The target was an acyl-CoA thioesterase-like N-terminal HotDog domain-containing protein from an unclassified Sphingopyxis.

Target sequence: MNKPFPTGDILAHSPFAAFLGVEMDESDGAHLYRLVERERLVGNVQLPALHGGAIAAFLELCCAAELARVAGLHTPPRPISINLQYIASAGPVPTFSKPQVRRIGRRVAVVHGEAWQLGPDKPICAAQCEFRI

Starting minibinder sequence: EDYDTFTGTIKVGDDTYTVKAQVPKELDKDLEEYLKSITKSALMRAWNLLDFGKKDATLTVKVDGKEIDSKEVVVDDNFEVIEKD

All structures and binding effects described here, however plausible, were computed rather than measured.

In the first round, Val19Lys/Lys20Ile scored below the starting design, which remained the incumbent. Both positions lay on the binder's second strand, where Val19 had rested against target Ile82 and the backbone of Lys20 had hydrogen-bonded to target Ile82 and Leu84. The mutant could not be placed reliably on the target, so its contacts offered no explanation. A charge beside the hydrophobic Ile82 may have disturbed the strand pairing.

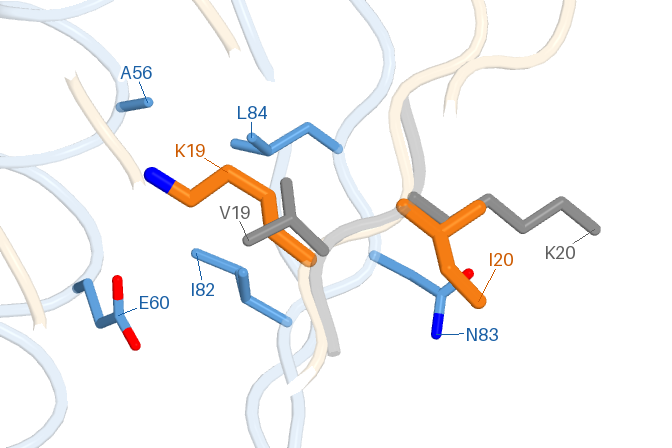
Val19Lys/Lys20Ile near target Ile82, Asn83 and Leu84, with old side chains in gray, new ones in orange and target residues in blue. Here and below, any dashes link polar atoms that lie close in one sampled model; the discussion ignores those that don't recur across predictions.

The second round, Asp15Trp/Tyr17Trp/Ile38Met, was predicted to leave binding about the same and was set aside. On the second strand, Trp15 exchanged a salt bridge with target Arg78 for packing against Arg78 and Pro79, while Trp17 lost the tyrosine's hydrogen bond to target Glu60 and its contact with Ser81. In the helix, Met38 met target Tyr86 as isoleucine had. Added bulk may simply have offset the lost polar bonds.

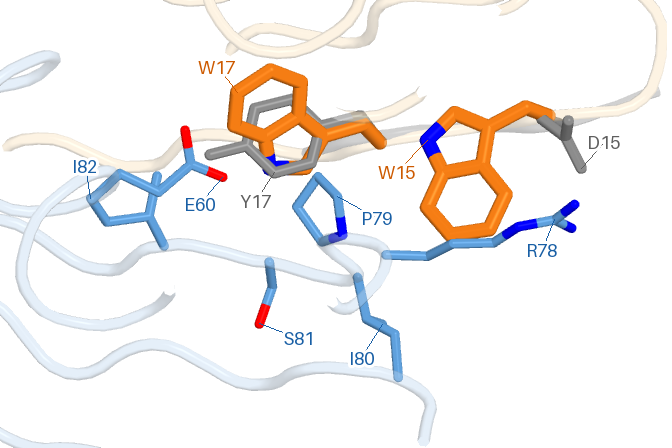
Asp15Trp and Tyr17Trp beside target Glu60, Arg78, Pro79 and Ile80.

Ile38Leu/Arg45His, both in the helix, scored level with the incumbent and was not kept. Leu38 touched target Gly53 instead of Tyr86. His45 stayed against target Phe16 but gave up arginine's salt bridge to Glu60, suggesting that this charge pair was dispensable.

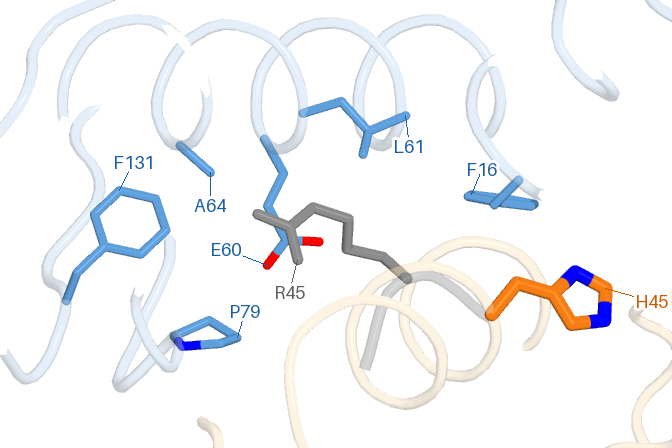
Arg45His with target Phe16, Glu60 and Leu61.

Round four tested Asp15Tyr alone, which was computed to be favorable and became the incumbent. In place of the salt bridge, the tyrosine lay against target Arg78 and hydrogen-bonded to the backbone of Pro79. An aromatic ring carrying a donor can both cover an arginine and reach a backbone carbonyl, a combination that apparently suited this site better than a negative charge.

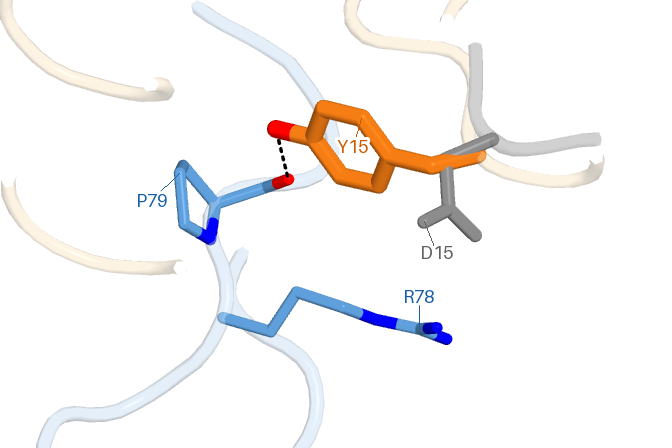
Asp15Tyr beside target Arg78 and Pro79.

Lys20Val/Gln22Ala/Ser37Leu made no appreciable difference to predicted binding and was dropped. Val20 and Ala22 preserved the main-chain hydrogen bonds to target Ile82, Leu84 and Tyr86, as expected for a pairing made by backbone atoms. In the helix, Leu37 replaced serine's hydrogen bond to target His51 with nonpolar contact to His51 and Gly53.

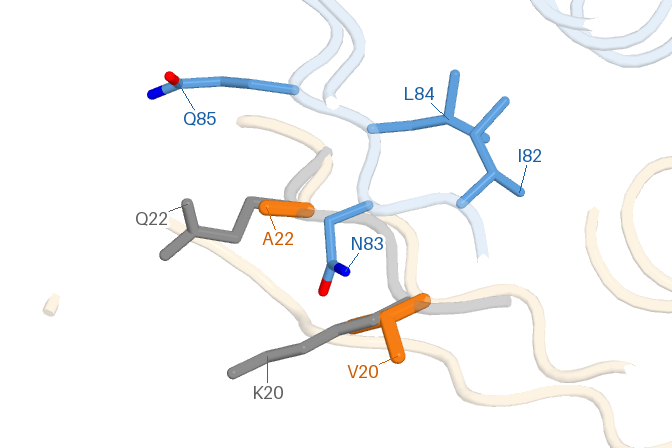
Lys20Val and Gln22Ala along target residues Ile82 to Gln85.

With Val23Lys/Asn48Asp, the design was expected to be a stronger binder, and both mutations were carried forward. Lys23, on the second strand, leaned on target Tyr86 as valine had. Asp48, in the helix, retained hydrogen bonds to target Ser14 and the Phe16 backbone and added close contact with Ser14. A carboxylate suits the exposed backbone amides at the start of a helix, as here in the target, but neither mutation was tested alone.

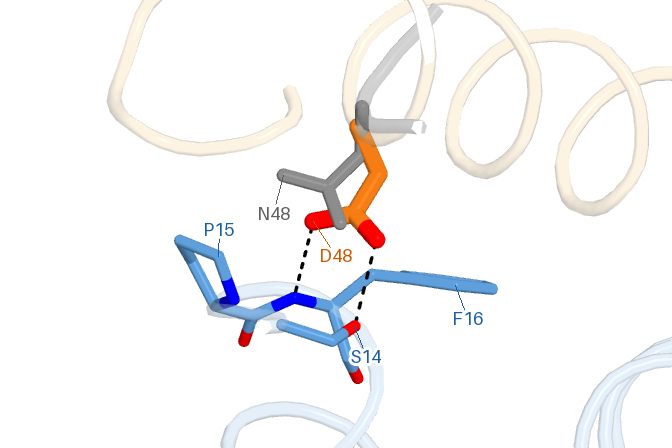
Asn48Asp beside target Ser14, Pro15 and Phe16.

In round seven, Tyr17Gly/Ser41Phe/Arg45Thr was predicted to boost binding and gave the new incumbent. Ser41 had reached only target Gly53, whereas Phe41 extended from the binder's helix across target Phe16, Leu20, Gly53, Ala54 and Ala57. Thr45 lost the salt bridge but still touched target Phe16, Glu60 and Leu61. Gly17 surrendered the tyrosine's packing on the target strand, while binder Leu49 and Leu50 gained contacts. Filling a hydrophobic hollow lined with small residues was a plausible cause, although the three mutations could not be separated.

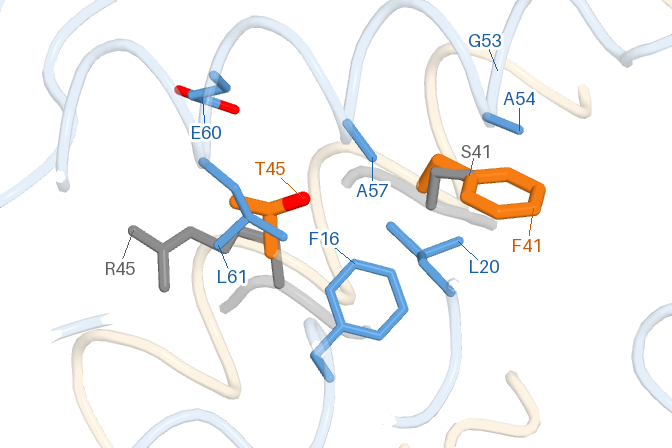
Ser41Phe and Arg45Thr with target Phe16, Leu20, Gly53, Ala57 and Glu60.

Tyr15Phe/Met44Leu/Asn78Pro scored far below the incumbent and was discarded. Without a hydroxyl, Phe15 touched target Pro79 but could not hydrogen-bond to its backbone. Leu44 kept methionine's contact with target Phe16, and Pro78, in a binder loop, lost a marginal contact with target Phe19. The missing bond may have mattered, but the proline could also have distorted the loop preceding binder Phe79.

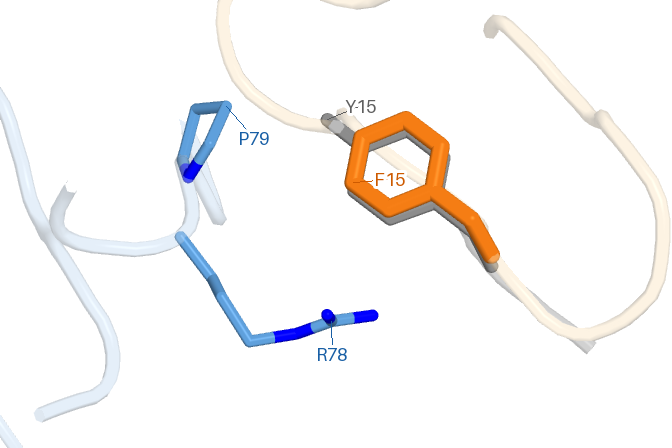
Tyr15Phe beside target Arg78 and Pro79.

Round nine, Tyr34Pro/Phe79Val, was computed to be strongly unfavorable and was rejected. Tyr34 had lain against target Gly52 and Tyr86; proline made no lasting contact and probably strained the binder's helix. On the binder's fifth strand, Phe79 had covered target Pro15, Phe16 and Phe19, but the smaller valine reached only Phe16.

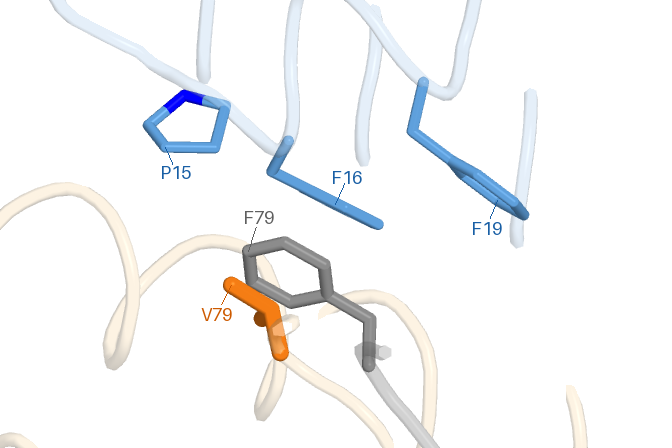
Phe79Val facing target Pro15, Phe16 and Phe19.

The Ala21Ser/Phe79Val mutant was much less likely to bind, by the model, and the incumbent stood. Ala21 had fitted against target Leu84 and Tyr86, which the more polar serine only grazed. Val79 held no consistent contact at all. Two large setbacks sharing Phe79Val pointed to a need for the ring, though each involved another potentially harmful mutation.

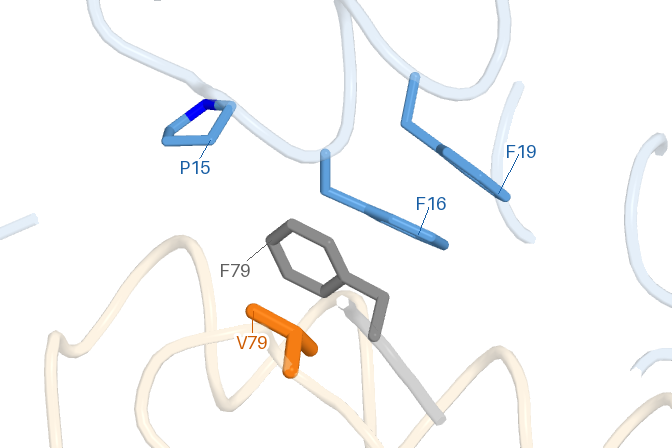
Phe79Val with target Pro15, Phe16 and Phe19.

Thr18Ile/Val61Asp scored above the incumbent and replaced it. Ile18 made the same backbone hydrogen bonds to target Ile80 and Ile82 as threonine, and position 61, on the binder's third strand, had no regular contact with the target before or after. The contacts therefore did not explain the gain.

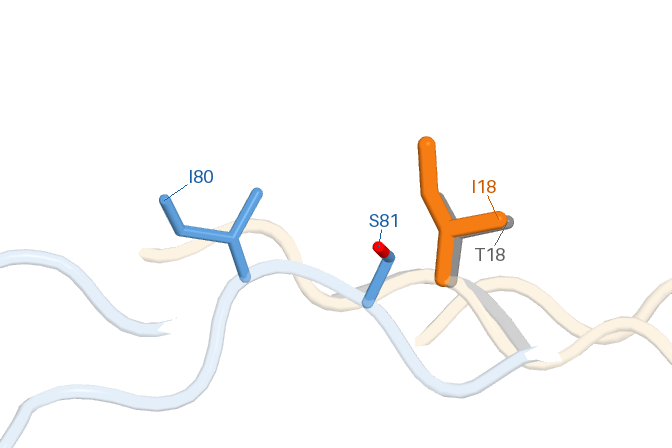
Thr18Ile beside target Ile80 and Ser81.

In round twelve, Thr45Leu/Asp48Leu was predicted to diminish binding sharply and was not retained. Leu45 touched target Glu60 but no longer Phe16 or Leu61. Leu48 still met target Phe16 but could not form the hydrogen bonds to Ser14 and the Phe16 backbone. Covering these polar groups without providing a partner was probably costly, though the change at 45 may have contributed.

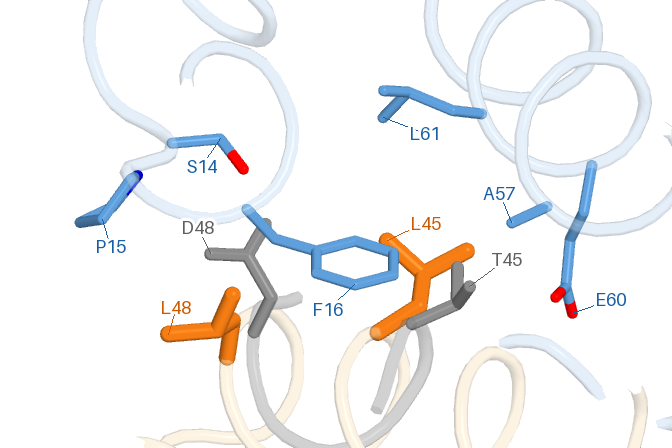
Thr45Leu/Asp48Leu with target Ser14, Phe16, Glu60 and Leu61.

Lys20Asn/Asp51Gly was computed to be neutral, leaving the incumbent in place. Asn20 maintained the strand pairing and added a hydrogen bond to target Asn83, perhaps worth little where water could compete. Position 51, in a binder loop, only brushed the target's N-terminus with either residue.

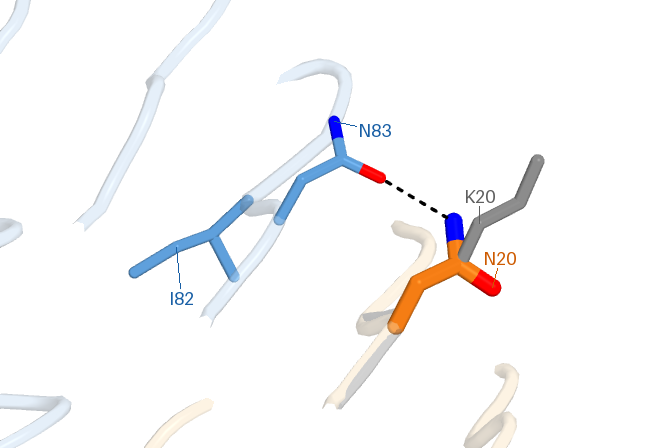
Lys20Asn beside target Ile82 and Asn83.

Ser37Asp/Asp51Gly scored about even with the incumbent and was passed over. Ser37 had touched target Pro48 and hydrogen-bonded to the Gly53 backbone, whereas aspartate merely skimmed His51. New contacts from binder Leu35 to target Tyr86 and from binder Lys36 to target His51 may have compensated. Gly51 again stayed at the margin.

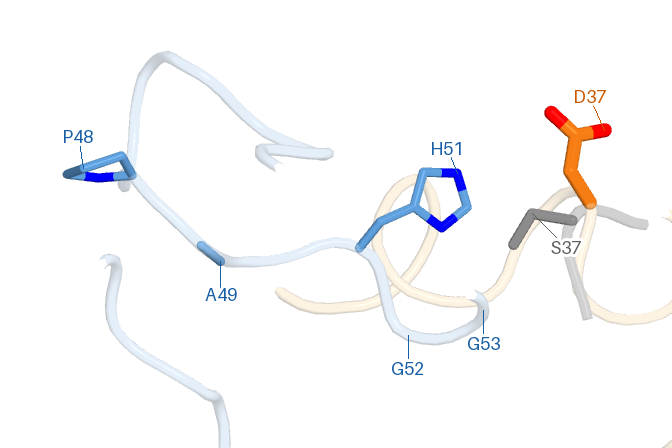
Ser37Asp near target Pro48, His51 and Gly53.

Round fifteen, Leu27Lys/Phe41Tyr, was expected to bind about as well as the incumbent and was not adopted. Lys27 abandoned the contacts that leucine had made from a binder loop to target Tyr86, Ala88 and Ser89. Tyr41 lost target Phe16 but still covered Leu20, Gly53, Ala54 and Ala57, so the hollow seemed to accept either ring.

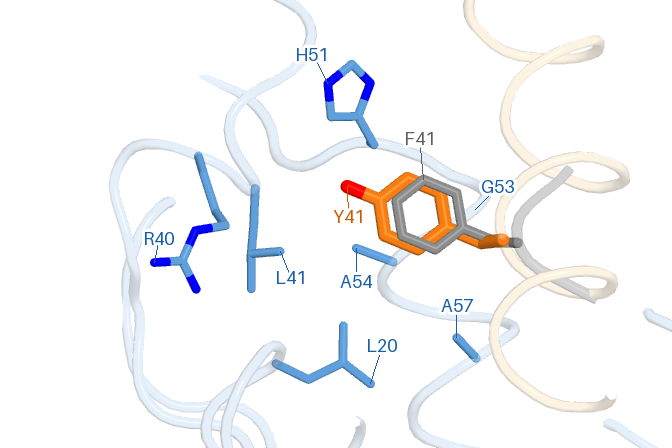
Phe41Tyr among target Leu20, Gly53, Ala54 and Ala57.

For Tyr34Phe/Ser37Asp/Glu80Lys, predicted binding was essentially unchanged, and so was the incumbent. Phe34 retained contact with target Gly52 and Tyr86, implying that the ring mattered more than the hydroxyl. Asp37 hydrogen-bonded to target His51 instead of Gly53, and position 80, on the binder's fifth strand, remained peripheral despite its reversed charge.

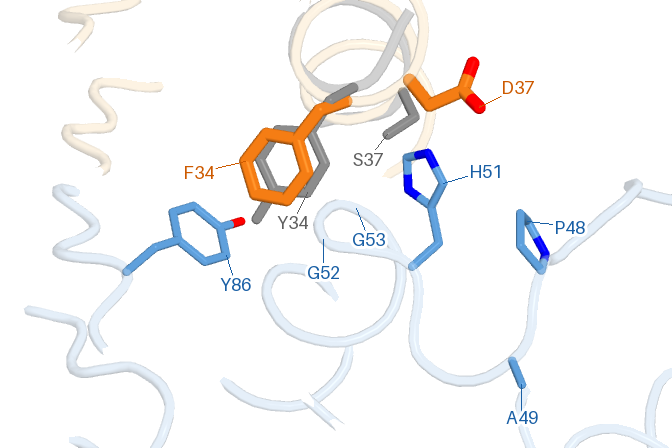
Tyr34Phe and Ser37Asp near target His51, Gly52 and Tyr86.

Ser37Asp/Met44Lys/Ala46Lys, all in the helix, was computed to be unfavorable and was discarded. Asp37 had no stable partner, and Lys44 put a charged side chain against target Phe16, where methionine had been. Lys46, unlike the barely engaged alanine, formed a salt bridge with target Glu60 and packed against Pro79, yet this did not rescue the design.

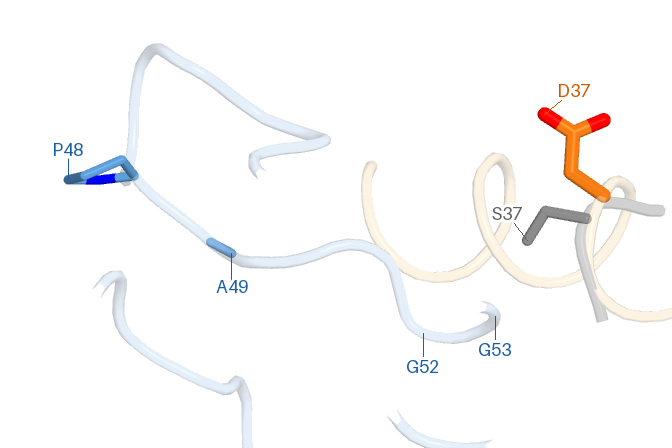
Ser37Asp near target Pro48, Gly52 and Gly53.

In round eighteen, Ser37Asp alone scored on a par with the incumbent and was not kept. The aspartate lost serine's hydrogen bond to target Gly53 and scarcely reached Pro48. That bond thus appeared expendable, making one or both lysines the likelier cause of the preceding decline.

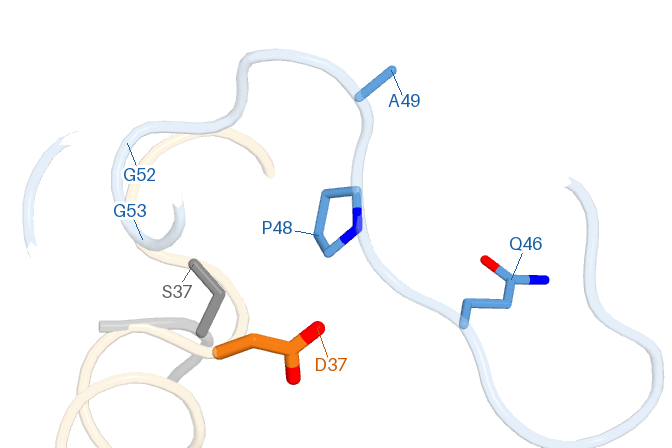
Ser37Asp near target Gln46, Pro48 and Gly53.

The Tyr15Trp/Phe79Leu mutant was expected to be a weaker binder, and the incumbent was retained. Trp15 preserved the hydrogen bond to the target Pro79 backbone but packed against Pro79 rather than Arg78. Binder Leu79 reached target Pro15 and Phe16 but, like valine, missed Phe19. This again suggested a preference for phenylalanine, without isolating it.

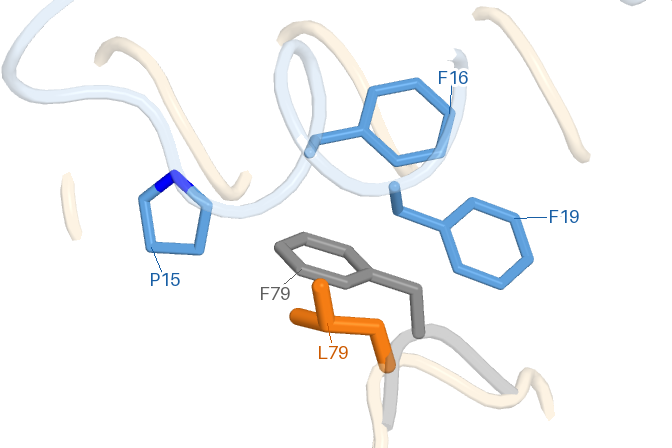
Phe79Leu facing target Pro15, Phe16 and Phe19.

The best design was therefore the incumbent from round eleven, carrying Asp15Tyr/Tyr17Gly/Thr18Ile/Val23Lys/Ser41Phe/Arg45Thr/Asn48Asp/Val61Asp. It scored far above the starting design, and its interface was modelled with confidence.

Final sequence: EDYDTFTGTIKVGDYTGIVKAQKPKELDKDLEEYLKSITKFALMTAWDLLDFGKKDATLTDKVDGKEIDSKEVVVDDNFEVIEKD

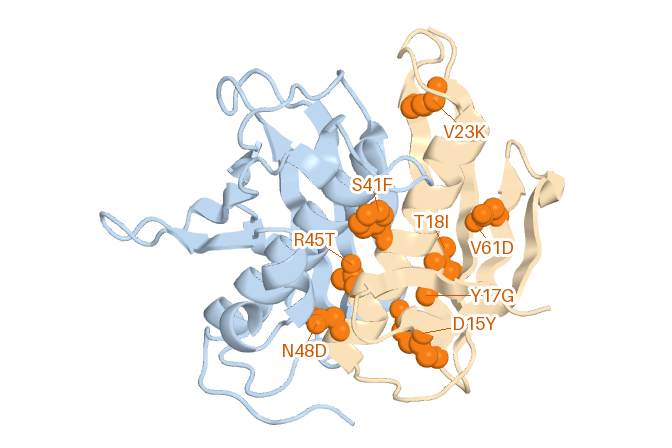
The final complex, with the target in pale blue, the binder in pale orange and side chains that differ from the start as orange spheres.

Taken together, the predictions favored a binder that paired with the target strand from Ile80 to Tyr86 through the backbone of positions 18, 20 and 22. The side chains there tolerated change, whereas the best design kept nonpolar Val19 and Ala21 against target Ile82, Leu84 and Tyr86. They also favored aromatic rings at binder position 34 against target Gly52 and Tyr86, at 41 in the hollow around Leu20, Gly53 and Ala57, and at 79 over Pro15, Phe16 and Phe19, with a nonpolar residue at 44 beside Phe16. The preferred polar partners were tyrosine at 15, for target Arg78 and the Pro79 backbone, and a hydrogen-bond acceptor such as aspartate at 48, for target Ser14 and the Phe16 backbone. A small threonine served at 45, and no salt bridge to target Glu60 appeared necessary.

Although most of the evidence came from combined mutations, the predictions argued against polar or charged residues at binder positions 19, 21 and 44, smaller aliphatic side chains at 79, loss of hydrogen bonding at 15 or 48, and proline at 34 or 78.